# Mutating a nanobody against a bacterial BRCT domain-containing protein

The starting design is a nanobody that rests its third complementarity-determining loop, CDR3, against a bacterial BRCT domain-containing protein.

Starting design: QVQLVESGGGSVQAGGSLRLSCVASGDILSIYSLGWFRQAPGKEREGVAALDTRSGTTYYADSVKGRFTVSLDNAKNTVYLQMNSLKPEDTALYYCAASFFRDDDKLNRGDYDYWGQGTQVTVSA

Target, possibly a single domain of the protein: MEGVAGKVFVLTGTLSAPRPEWKTSIEAAGGKVAGTVSAKTDYLVAGESAGSKLQKAEDLGVTVMDETDLNALLNKE

Modelled complex:
Amino acid sequence: MEGVAGKVFVLTGTLSAPRPEWKTSIEAAGGKVAGTVSAKTDYLVAGESAGSKLQKAEDLGVTVMDETDLNALLNKE
Amino acid sequence: QVQLVESGGGSVQAGGSLRLSCVASGDILSIYSLGWFRQAPGKEREGVAALDTRSGTTYYADSVKGRFTVSLDNAKNTVYLQMNSLKPEDTALYYCAASFFRDDDKLNRGDYDYWGQGTQVTVSA
């Protein structure tokens, strides 16, 4: 829902492109990408076969989105 | 922007040994983790062993602990998987993979970004 700038993303699971390519897109829009989920994480982007990061995001109340949601955010910003 | 090329696969009898090699090229300085995965026909690809390139820490699936050893030769940009005491259930296509992120779970295939083409390991009874 909110834009990308100033937000912290974590990527997990199989997406349509390698995570470093998504990281480049997120950073170009002013966001940040971290490797681990924490209380500072704004969004978890989960692809197929997402592992323990999905459960950690749910436990911490971190908003979970899929690739379609991320594309929508990137296109609106 | 990393290429990974596996070699060393083959056929052995149960109890035998094989060493797999994976040569990395391209943007290798960005690699945080190198991992070995395997996939048997009709099964999901599963993590076998991994190595953190910064600390040298190694990680193993329970099914291979004590039998398999992952190691890295930085001078050759080559990660190895030494497989001892092989069992028929180790039969699979073995893949080398690289992650550009410092992830919590080093054996989760969804957190690996670049993959090799695989090398077949067949263990006969």

Numbering runs sequentially along each chain, not by an antibody scheme. The binder's Ser99, Phe101, Asp103, Asp111 and Asp113 gather around Arg19, on a target helix. Phe100, Phe101 and Tyr114 cover the target's neighbouring Pro20, while Arg109 and Gly110 reach target loops.

All structures and binding changes described here are computed, and none has been checked by measurement. Each mutant is made from the best design so far, called the template, and compared with it.

## F101R

Does the F101R mutant bind more tightly or more loosely than the template? Much more loosely, the prediction says.

The binder's Phe101 lies against Arg19, Pro20 and Lys23 of the target helix. With arginine there, the binder cannot be placed reliably. Trading an aromatic ring for a positive charge probably suits this already positive patch poorly. Phe101 stays.

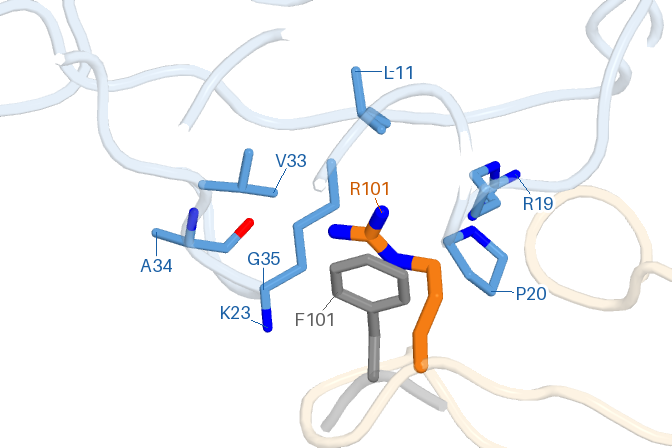
F101R beside target Arg19, Pro20 and Lys23, with the old side chain gray, the new one orange and target residues blue. In every panel, a dashed line is a polar contact in that particular model; the description keeps to bonds found in a majority of the models.

## F101L and D113Q

Is there any binding benefit from F101L with D113Q? None; the pair is a large predicted liability.

Leucine removes the ring that meets the target helix, and glutamine removes the charge behind Asp113's salt bridge to target Arg19. The mutant's position on the target is uncertain, and either loss could be responsible. Neither mutation is kept.

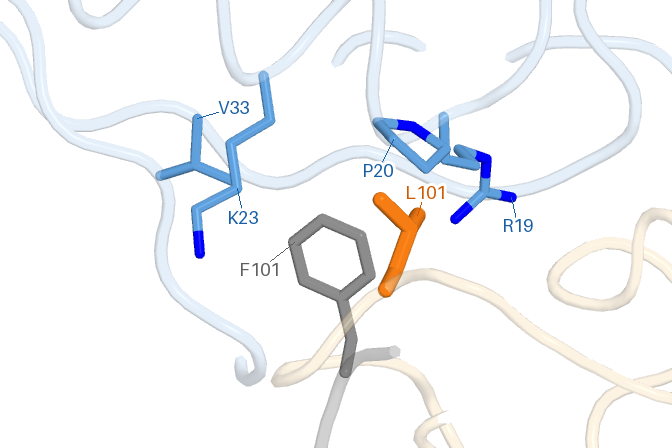
F101L with target Arg19, Pro20, Lys23 and Val33.

## G110N

How does G110N alter the interaction with the target? The predicted interaction is diminished.

The binder's Gly110 hydrogen bonds to target Gly13, backbone to backbone. Such a close approach may leave little room for a side chain, though the asparagine mutant gives no dependable structure to inspect. The template keeps glycine.

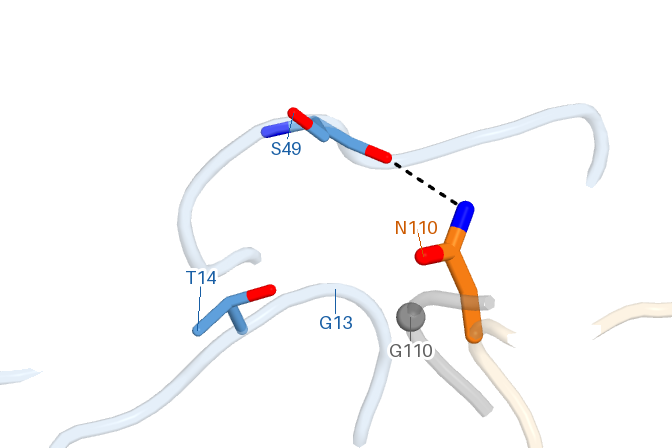
G110N with target Gly13, Thr14 and Ser49.

## D113Y

Would D113Y hurt how the binder sticks? Yes, it is predicted to hurt badly.

Asp113 pairs with the charge of target Arg19, hydrogen bonds to its backbone and touches Pro20. No trustworthy arrangement emerges with tyrosine, whose large neutral ring is probably a poor substitute for a compact carboxylate. Asp113 remains.

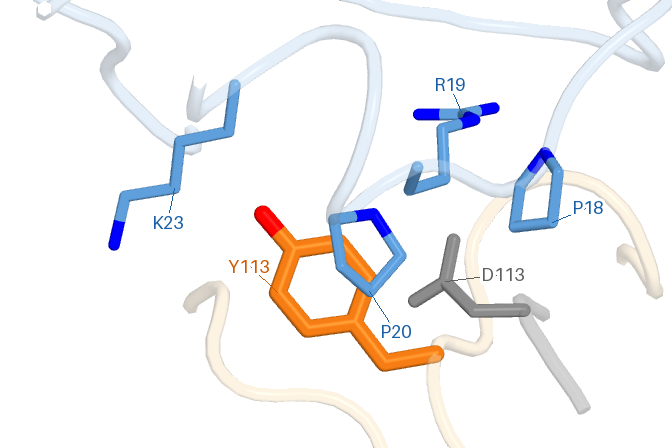
D113Y with target Pro18, Arg19, Pro20 and Lys23.

## D104W and D111W

Do D104W and D111W together tighten or loosen binding? They loosen it greatly in the prediction.

In the template, Asp104 touches target Thr36 and forms a salt bridge with Lys56. Asp111 hydrogen bonds to target Thr12 and pairs with Arg19 and Lys53. The tryptophans replace charge with bulk, and the binder's placement becomes unclear. Their effects cannot be separated, and both are dropped.

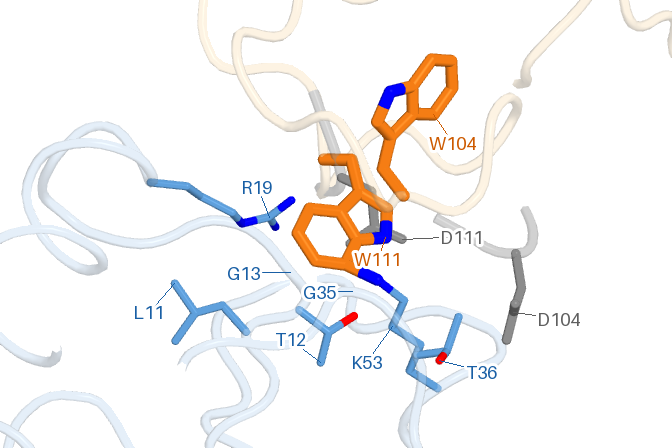
D104W and D111W with target Thr12, Arg19, Thr36 and Lys53.

## R102P and D104E

Does binding gain anything from R102P with D104E? Yes, there is a predicted benefit.

Arg102 only grazes target Gly35 and Thr36, whereas Pro102 settles against Gly35. Glu104 gives up the aspartate's contacts with target Thr36 and Lys56, and the binder's Asn108 gains a hydrogen bond to the backbone of target Ser49. Proline may stiffen the loop in a useful shape, but this comparison cannot divide the credit. Both mutations enter the template.

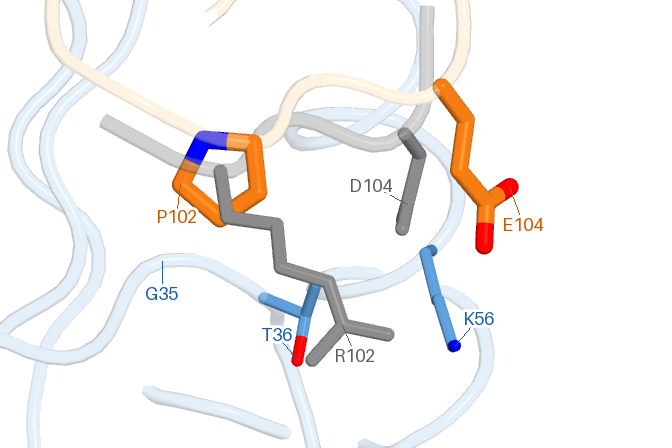
R102P and D104E with target Gly35, Thr36 and Lys56.

## N108T and D111L

What do N108T and D111L do to the interaction? It is computed to be sharply diminished.

Thr108 loses the hydrogen bond to target Ser49. Leu111 still bonds to target Arg19 through its own backbone, but lacks the aspartate's salt bridge to that residue and its hydrogen bonds to Thr12 and Gly13. Losing this polar network is a likely cause, although neither mutation is tested alone. The template is unchanged.

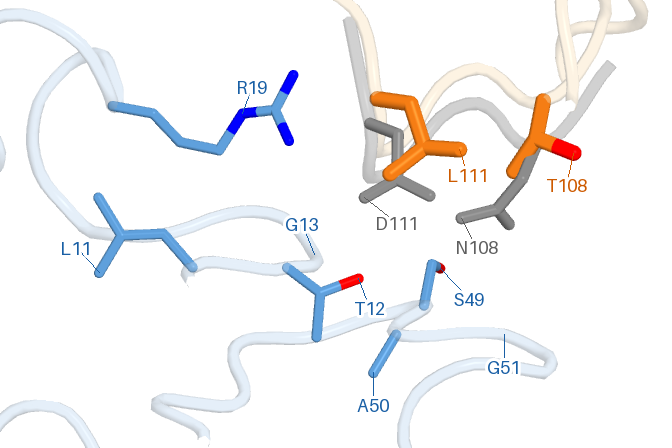
N108T and D111L with target Thr12, Gly13, Arg19 and Ser49.

## K106Y

Would K106Y harm the binder's hold? No, it is actually predicted to help.

Neither lysine nor tyrosine at this position keeps a lasting contact with the target. Next door, however, the binder's Asp105 now rests on target Gly51 and hydrogen bonds to the backbone and side chain of Ser52. The benefit seems indirect, perhaps through a shift in loop shape. Tyr106 joins Pro102 and Glu104 in the template.

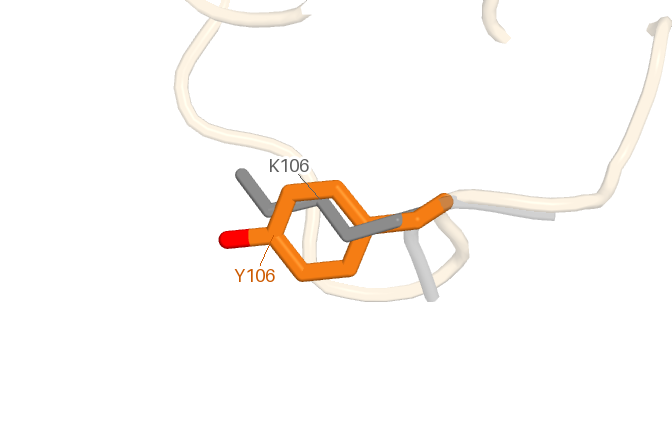
K106Y, with no target residue near enough to be drawn.

## G110T

Is binding tighter or looser with G110T? It is predicted to be far looser.

In this template, Gly110 makes backbone hydrogen bonds with target Gly13 and Thr14. Threonine, like asparagine earlier, leaves the complex without a reliable arrangement. Both results suggest that this spot needs glycine's small size or its unusual backbone freedom. Gly110 stays.

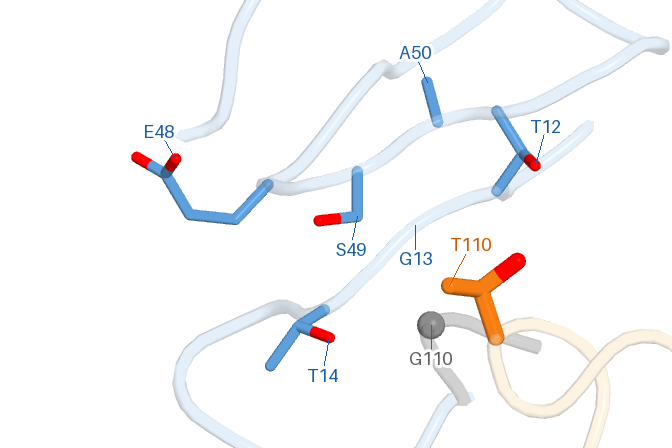
G110T with target Thr12, Gly13, Thr14 and Ser49.

## P102D

Is any benefit expected from P102D? None; it is a predicted liability.

Asp102 merely brushes target Gly35 and Thr36, where proline sits against Gly35. The binder's Glu104 gains a salt bridge to target Lys56, but Asp105 slips off target Gly51. The new charge pair apparently does not repay the lost packing, and proline is retained.

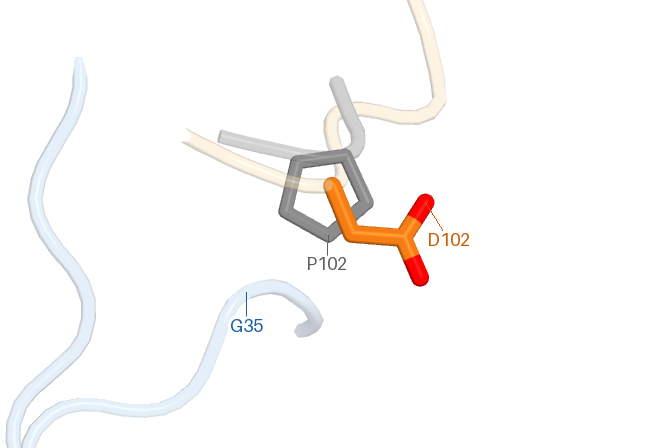
P102D with target Gly35.

## D103A

How does D103A change the interaction? The modelled interaction is greatly diminished.

Asp103 forms salt bridges with target Arg19 and Lys53, while alanine holds on to nothing. Glu104 picks up contacts with target Lys53, but Asp105 lets go of target Gly51 and Ser52. The carboxylate at 103 probably both offsets the target's positive charge and positions the loop. It is kept.

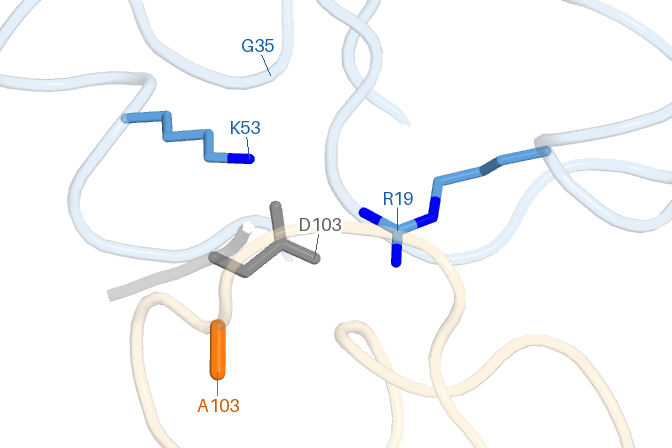
D103A with target Arg19, Gly35 and Lys53.

## P102T

Would P102T hurt binding? Yes, it is predicted to hurt a great deal.

Threonine only skims target Gly35 and Thr36, as arginine and aspartate do here. Of these residues, proline alone fits snugly on Gly35, perhaps because its ring restrains the backbone. The contacts do not explain why threonine costs more than aspartate. Pro102 remains.

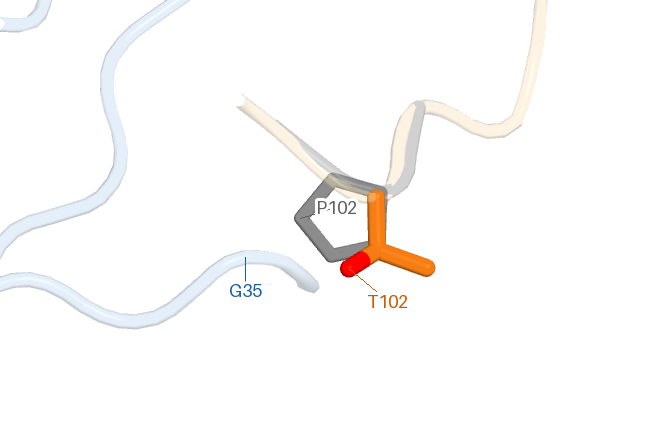
P102T with target Gly35.

## Y114F

Does the Y114F mutant hold the target more tightly or more loosely? Much more loosely, according to the prediction.

Phenylalanine lies against target Pro18 and Pro20 just as tyrosine does, so the contacts do not account for the drop. The missing hydroxyl appears to matter for a reason they do not reveal. Tyr114 stays.

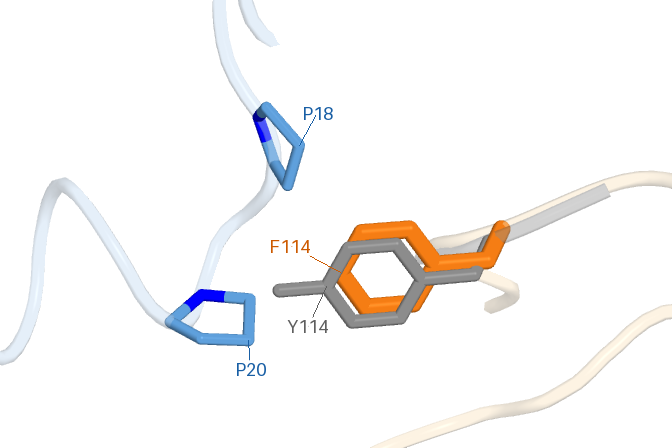
Y114F with target Pro18 and Pro20.

## S99L and Y114R

Do S99L and Y114R bring any binding benefit? No, together they are a serious predicted liability.

Leucine lacks the hydroxyl with which Ser99 can hydrogen bond to target Arg19. Arginine replaces the ring on target Pro18 and Pro20 with a positive charge near Arg19. Either could be disruptive, but the mutant's placement is too uncertain to show new contacts. Both are set aside.

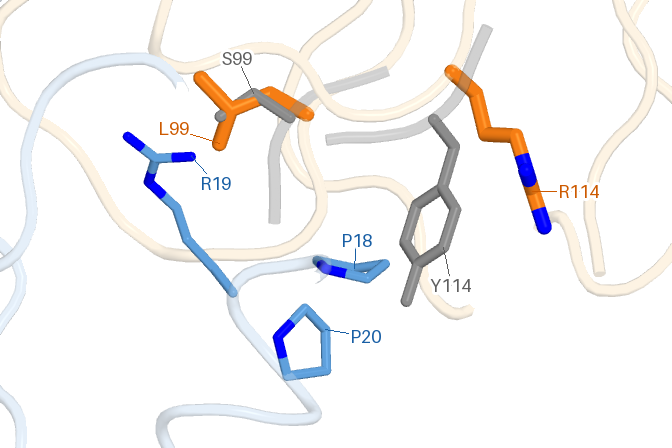
S99L and Y114R with target Pro18, Arg19 and Pro20.

## P102D and R109Y

How does the interaction respond to P102D with R109Y? It is predicted to weaken severely.

Asp102 again makes only glancing contact with target Gly35 and Thr36. Tyr109 leans on target Ser49 without arginine's hydrogen bond. Glu104 pairs with target Lys56, while Asp105 loses target Gly51 and Ser52. The drop exceeds that of P102D alone, suggesting that R109Y adds a cost in this setting. Neither is carried forward.

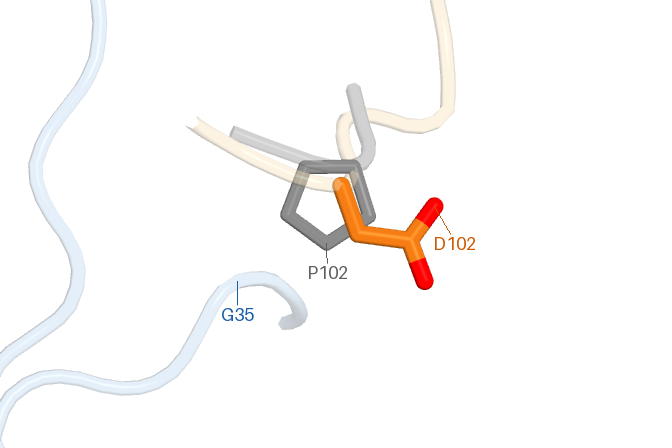
P102D with target Gly35.

## D105Y

Would D105Y weaken the binder's grip? Yes, it is expected to.

Asp105 nestles against target Gly51 and Ser52 and hydrogen bonds to the serine, whereas tyrosine finds no stable contact. The binder's Arg109 gains packing against target Ser49, but Gly110 loses its backbone bond to target Thr14. A short hydrogen bond acceptor seems better suited here than a bulky ring. Asp105 is retained.

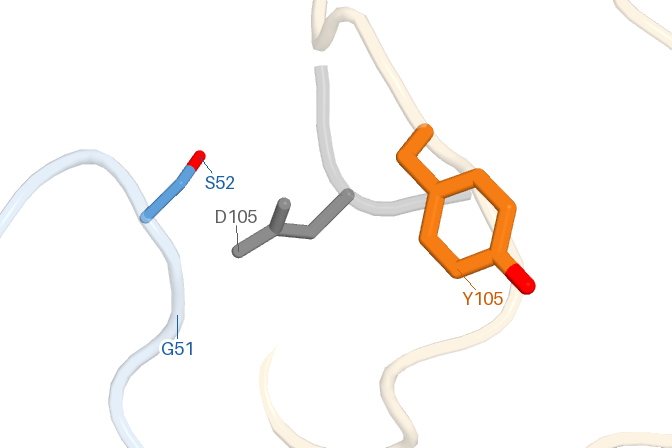
D105Y with target Gly51 and Ser52.

## Y114L

Does Y114L make binding tighter or looser? Far looser, as computed.

Leucine fails to maintain tyrosine's contact with target Pro18 and Pro20, and the neighbouring Asp113 loses its hydrogen bond to the backbone of target Arg19. Taken with Y114F, this suggests that neither a hydrophobic side chain nor an aromatic ring is sufficient. The template keeps tyrosine.

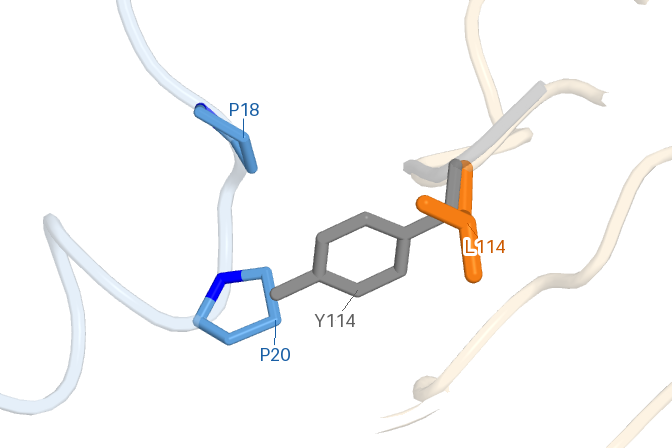
Y114L with target Pro18 and Pro20.

## Y112Q and Y114D

Is anything gained from Y112Q with Y114D? No, the pair is a major predicted liability.

Tyr112 lightly touches target Arg19, and Tyr114 covers target Pro18 and Pro20. Neither replacement stays in contact, and Asp105 also parts from target Gly51 and Ser52. The single mutants at 114 make Y114D a plausible cause, though Y112Q may contribute. Both tyrosines stay.

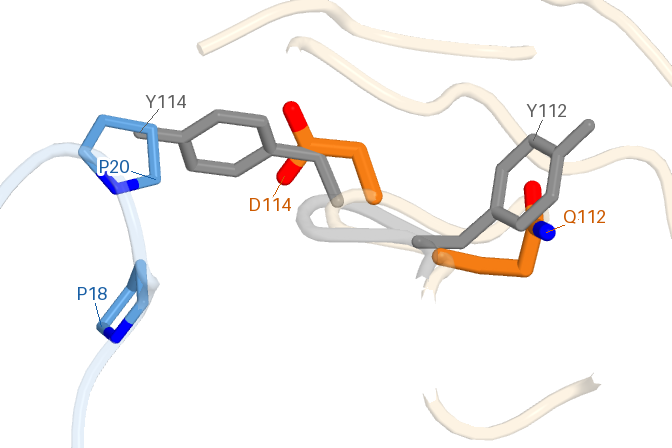
Y112Q and Y114D with target Pro18 and Pro20.

## The resulting design

The best design overall carries R102P, D104E and K106Y. It is predicted to bind far better than the starting design, with moderate confidence in its modelled interface.

Final sequence: QVQLVESGGGSVQAGGSLRLSCVASGDILSIYSLGWFRQAPGKEREGVAALDTRSGTTYYADSVKGRFTVSLDNAKNTVYLQMNSLKPEDTALYYCAASFFPDEDYLNRGDYDYWGQGTQVTVSA

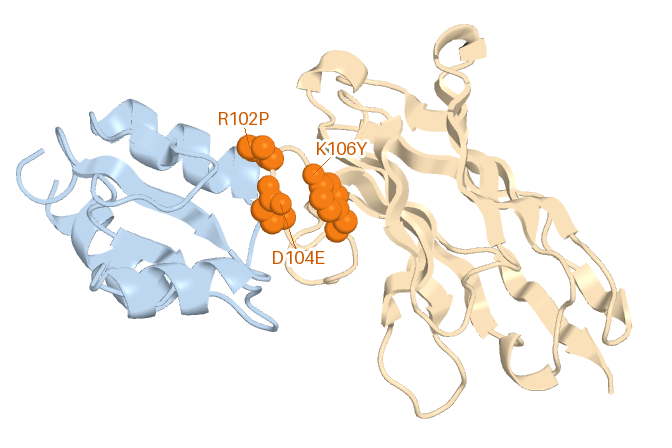
The whole final complex, with the target pale blue, the binder pale orange and the side chains changed by R102P, D104E and K106Y as orange spheres.

## What this target wants from a binder

The predictions favor short acidic side chains around the target's Arg19 and Lys53, supplied by the binder's Asp103, Asp111 and Asp113. Single mutants support Asp103 and Asp113, while the case for Asp111, and for the nearby Ser99, rests on contacts and paired mutations. Over the target's Pro20, the predictions favor aromatic rings: phenylalanine at binder position 101 and specifically tyrosine at 114.

Along the target's loops, they favor Gly110 for backbone pairing with target Gly13 and Thr14, Pro102 against target Gly35, and Asp105 where target Gly51 leads into the helical Ser52. Tyr106 appears to help indirectly, so positions without a target contact of their own also deserve attention.

The changes to avoid, by these predictions, are a positive charge at binder position 101, a side chain at 110, replacement of Pro102 or Tyr114, and neutral or bulky residues in place of the aspartates that face the target's Arg19 and Ser52.